Researcher: The target is a thioredoxin family protein from Paracoccaceae: MTWHSYAEGLERAQVEGKPIYMLVHATWCPTCRAFRSVFFERRVEALSQKLIFVLVDRDQEPEISQAYAPDGDYVPRSMILSPEGVLQGALNSERSDYRYFLPVENPGPLIGLLQRALEIRI

The starting binder is a nanobody: QLQLVESGGGLVQAGGSLRLSCTASGSTYIMGWFRQGPGKEREFVAVISWSGDETYYVDSVKGRFTISRDNAKNTLYLQMNSLKSEDTAVYYCAASLSREIINFYWGKGTRVTVSS

Where do they meet?

Modeller: The site includes target loop residues Trp28, Tyr74, Val75, Tyr98 and Phe101, and helix residues Pro30, Thr31 and Arg33. Numbering is sequential along each chain, with no antibody scheme. Every structure and outcome here is computed, and nothing is measured.

Researcher: What does Ile30→Leu do in the binder?

Modeller: Predicted affinity increases, and this mutant becomes the best design so far. Both side chains rest against target Trp28 and Pro30, so leucine's different branching may simply fit better. The gain comes despite lost hydrogen bonds from binder Arg99 to target Thr31 and from binder Asn103 to target Tyr98.

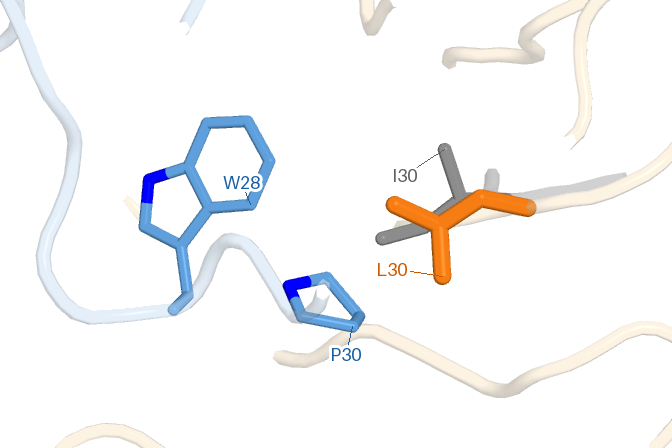
Binder Ile30→Leu is shown with target Trp28 and Pro30, the old side chain gray, the new one orange and target residues blue. These views use one predicted model apiece and draw its polar contacts as dashes; only those that persist from model to model count as bonds in the text.

Researcher: And Trp50→Arg?

Modeller: Computed binding is about the same, and tryptophan stays. Neither residue makes a lasting contact with the target, which may explain the indifference, although binder Tyr56 loses its packing against target Arg33.

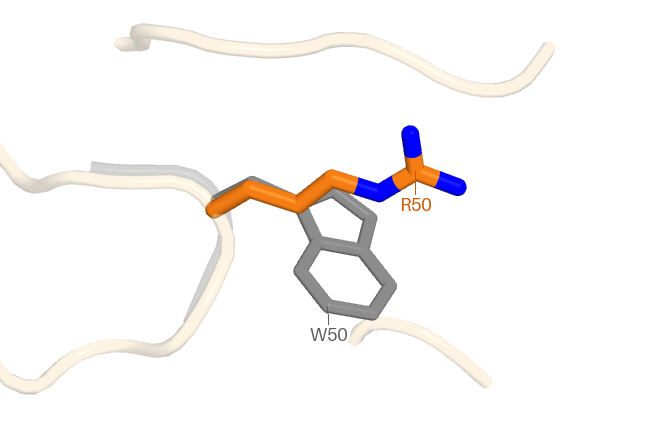
Binder Trp50→Arg is shown with no target residue near enough to draw.

Researcher: What about Ser98→His?

Modeller: This mutant is predicted to bind better, so His98 joins Leu30 in the best design so far. Serine has no stable target contact, while the longer histidine just grazes target Arg95. So faint a contact does not clearly explain the gain.

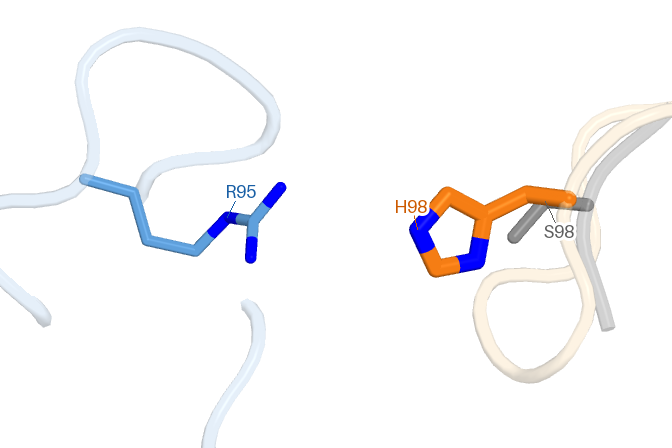
Binder Ser98→His appears beside target Arg95.

Researcher: How do Glu100→Met and Ile101→Tyr fare together?

Modeller: Computed binding goes down sharply, and neither is kept. Methionine preserves glutamate's backbone hydrogen bond to target Thr31 and its contact with target Phe101. Isoleucine lies against target Tyr74, Tyr98 and Phe101, whereas tyrosine loses Tyr74. Its ring may fit this aromatic patch poorly, but either substitution could be responsible.

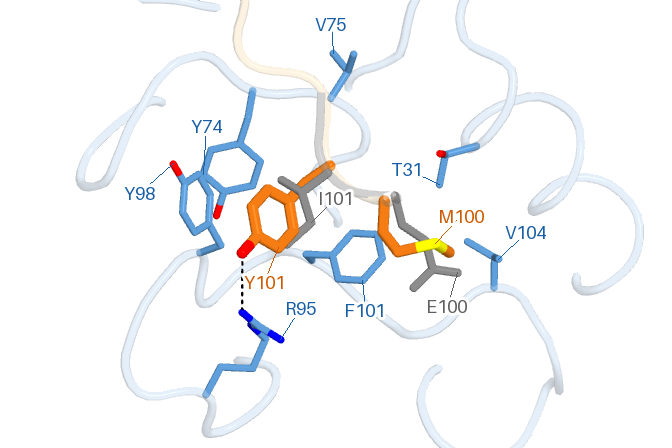
Binder Glu100→Met and Ile101→Tyr appear with target residues including Thr31, Tyr74, Tyr98 and Phe101.

Researcher: And Ile101→Asn with Asn103→Met?

Modeller: Predicted affinity is far lower, so both are dropped. In the best design so far, Ile101 covers the aromatic patch, and Asn103 touches target Tyr74 and Tyr98, again hydrogen bonding to the latter. The mutant cannot be placed reliably, so its contacts are unknown. Reversing the polar and nonpolar character of these positions could spoil both interactions.

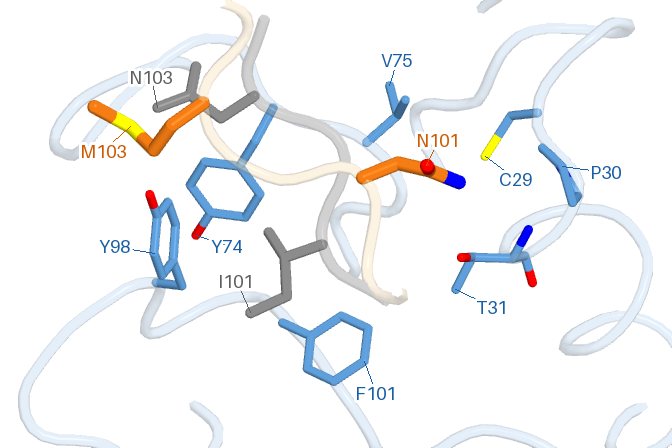
Binder Ile101→Asn and Asn103→Met are overlaid on the earlier pose, near target Tyr74, Tyr98 and Phe101.

Researcher: What happens with Ile101→Gly alone?

Modeller: It is predicted to be severely damaging, and isoleucine stays. No trustworthy binding arrangement emerges. Glycine removes the side chain that meets target Tyr74, Tyr98 and Phe101, and it adds backbone flexibility, so lost packing and a looser loop are both plausible causes.

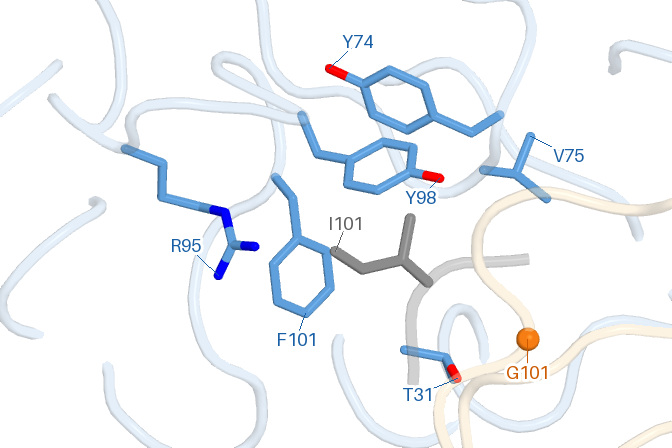
Binder Ile101→Gly is overlaid on the earlier pose, near target Tyr74, Tyr98 and Phe101.

Researcher: And Glu100→Asp?

Modeller: Predicted affinity decreases greatly, so glutamate remains. Aspartate keeps neither the backbone hydrogen bond to target Thr31 nor the contact with target Phe101, and the binder shifts position. Since the charge is unchanged, glutamate's extra length or its backbone preferences probably matter.

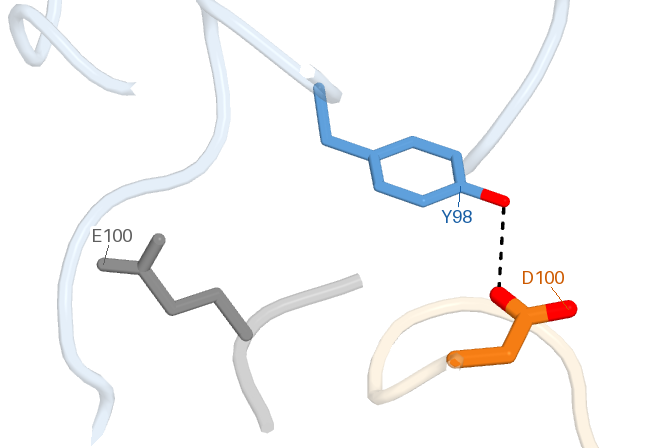
Binder Glu100→Asp appears with target Tyr98, the old binder overlaid on the new pose.

Researcher: What about Leu30→Val plus Arg99→Leu?

Modeller: The pair is predicted to bind worse and is set aside. Valine still meets target Pro30 but loses Trp28, while binder position 99 only brushes target Thr31 either way. Valine's shorter reach is a reasonable suspect, though no mutant isolates it.

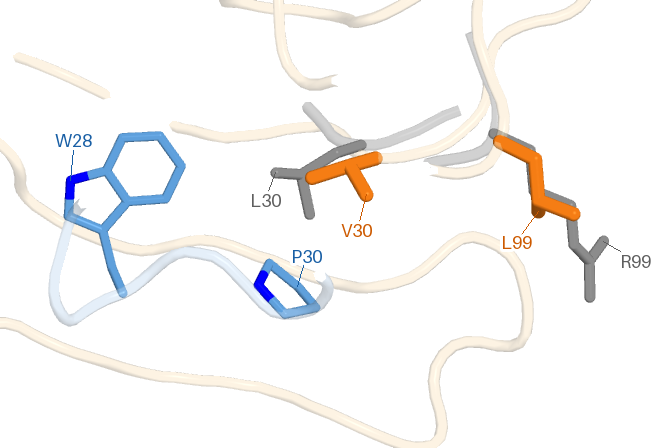
Binder Leu30→Val and Arg99→Leu are shown with target Trp28 and Pro30.

Researcher: How about Tyr56→Trp with Asn103→Trp?

Modeller: Computed binding goes down steeply, and neither carries forward. Binder position 56 trades glancing contacts with target Trp28 and Arg33 for packing against Pro30. Binder Trp103 keeps target Tyr74 and Tyr98 and adds Gly72, but lacks the hydrogen bond to Tyr98. That loss or the bulk of either ring might be costly.

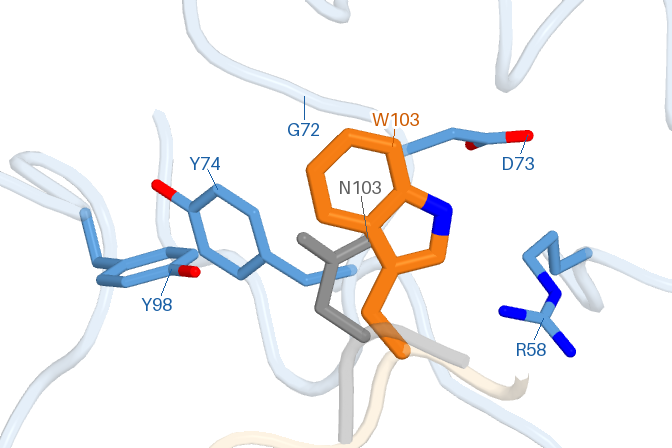
Binder Asn103→Trp appears with target residues including Gly72, Tyr74 and Tyr98.

Researcher: And Val47→Phe?

Modeller: Predicted affinity is much lower, so valine stays. Valine touches target Trp28, and phenylalanine reaches Pro30 as well, while binder His98 gains contact with target Tyr98. These additions do not explain the decline, though the ring may crowd the interface.

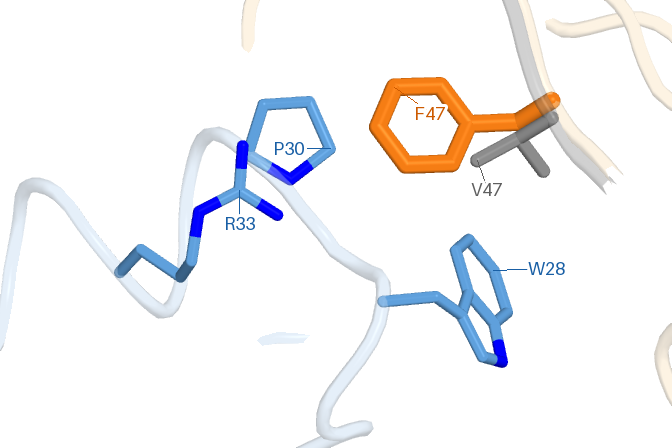
Binder Val47→Phe is shown with target Trp28, Pro30 and Arg33.

Researcher: What do Glu100→Met and Phe104→Tyr do?

Modeller: Together they are predicted to be strongly damaging, and both are discarded. Methionine holds the backbone hydrogen bond to target Thr31 but here loses target Phe101. Tyrosine stays against target Trp28 and adds Arg58. Binder Ile102 gains target Cys29, while binder Asn103 loses its packing with target Tyr98. Both mutants containing Met100 fare badly, but neither separates its effect.

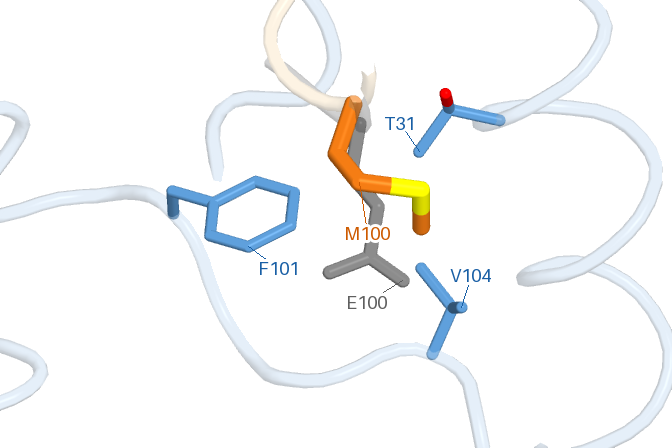
Binder Glu100→Met appears with target Thr31, Phe101 and Val104.

Researcher: And Phe104→Val?

Modeller: This mutant is predicted to bind far worse and is not kept. Valine still meets target Trp28, but may cover its broad ring less well. Binder Asn103 also loses its packing with target Tyr98. New contacts from binder Glu54, Arg99 and Ile102, to target Pro30, Thr31 and Cys29 respectively, evidently do not compensate.

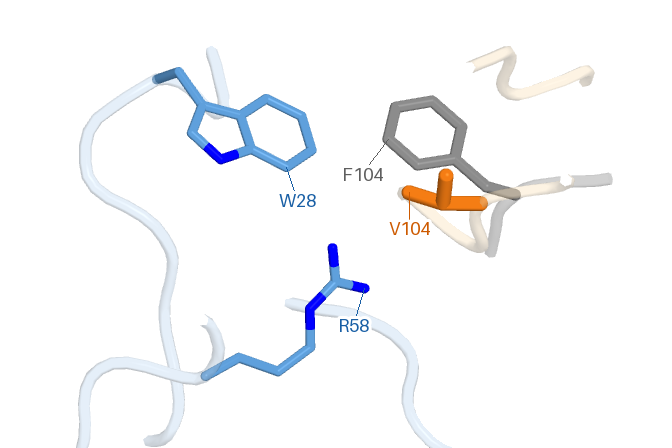
Binder Phe104→Val is shown with target Trp28 and Arg58.

Researcher: What about Glu54→Asp with Phe104→Leu?

Modeller: Computed binding goes up, and both enter the best design so far. Aspartate gives up glutamate's faint contact with target Pro30, while leucine maintains the contact with target Trp28. Leucine reaches farther than valine and is more flexible than a ring, which may suit that surface, but the credit cannot be assigned to either substitution.

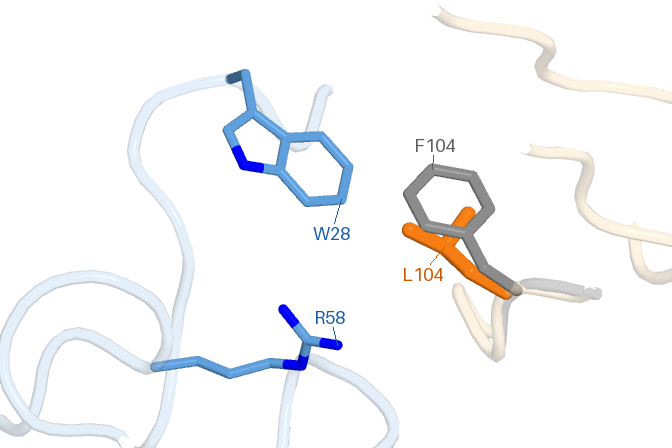
Binder Phe104→Leu is shown with target Trp28 and Arg58.

Researcher: How does Arg99→Tyr fare?

Modeller: It is predicted to be tolerated, with essentially no change, and arginine stays. Both residues merely skim target Thr31, suggesting that this side chain contributes little.

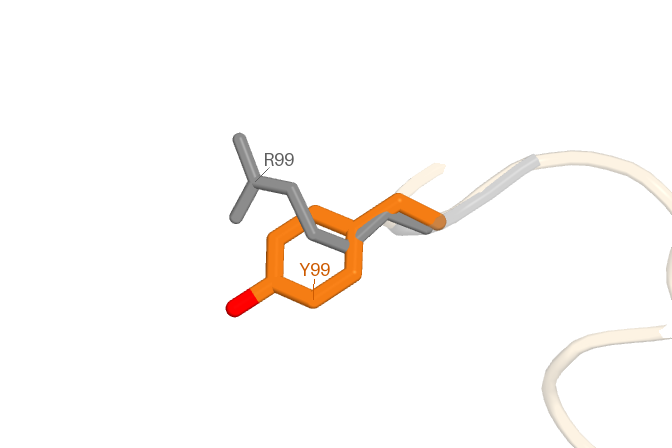
Binder Arg99→Tyr is shown with no target residue near enough to draw.

Researcher: And Leu30→Tyr?

Modeller: Predicted affinity decreases sharply, so leucine remains. Like valine, tyrosine keeps target Pro30 but loses Trp28, suggesting that shape matters beyond length. Binder Asn103 also loses its packing and hydrogen bond with target Tyr98, although binder Arg99 gains a backbone hydrogen bond to target Thr31.

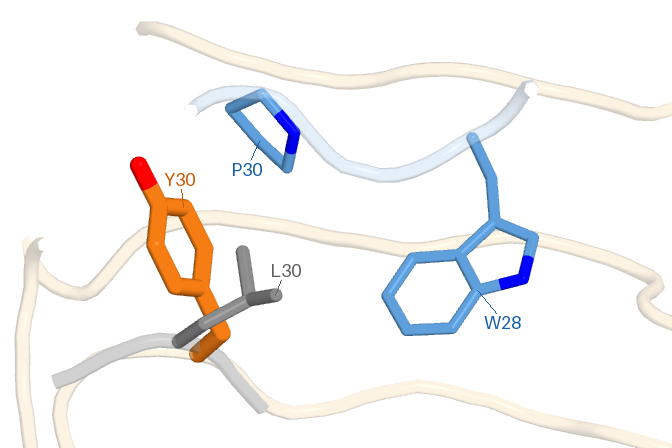
Binder Leu30→Tyr appears with target Trp28 and Pro30.

Researcher: What does Thr55→Ile do?

Modeller: Computed binding is roughly unchanged, and threonine stays. Neither residue steadily engages the target. Neighbouring binder Asp54 and Tyr56 gain contacts with target Pro30 and Arg33 respectively, without evident benefit.

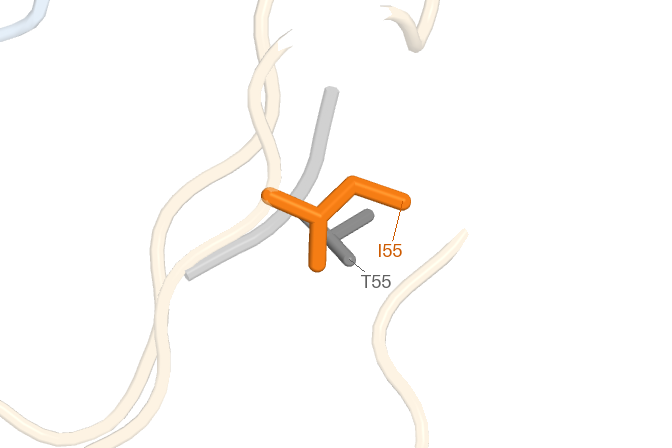
Binder Thr55→Ile is shown with no target residue near enough to draw.

Researcher: Which design is best overall?

Modeller: The one combining Ile30→Leu, Glu54→Asp, Ser98→His and Phe104→Leu. Its predicted affinity is far higher than the starting design's, and its interface is modelled with confidence. Its sequence is: QLQLVESGGGLVQAGGSLRLSCTASGSTYLMGWFRQGPGKEREFVAVISWSGDDTYYVDSVKGRFTISRDNAKNTLYLQMNSLKSEDTAVYYCAASLHREIINLYWGKGTRVTVSS

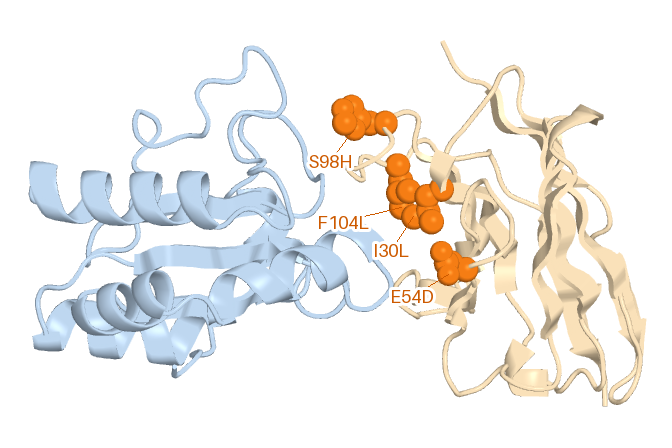
The whole final complex shows the target in pale blue and the binder in pale orange, with side chains changed from the start as orange spheres.

Researcher: What does this target want from a binder?

Modeller: The predictions favor a hydrophobic surround for target Trp28, formed by binder Leu30, Phe34, Phe44, Val47, Tyr56, Ile102 and Leu104. Ile102 also touches target Cys29 and Val75, sharing a backbone hydrogen bond with the latter. Fit appears important, with leucine favored at 30, valine at 47, and leucine at 104 when paired with Asp54.

At the target's aromatic patch, they favor binder Ile101 for nonpolar packing, Asn103 for a hydrogen bond to target Tyr98, and Glu100 for spanning target Thr31 and Phe101. At the binder's edge, histidine is favored at 98, while 50, 55 and 99 tolerate the substitutions tried.

They argue against glycine at 101, aspartate at 100, valine at 104, and the aromatic replacements tried at 30 and 47, even where new contacts appear.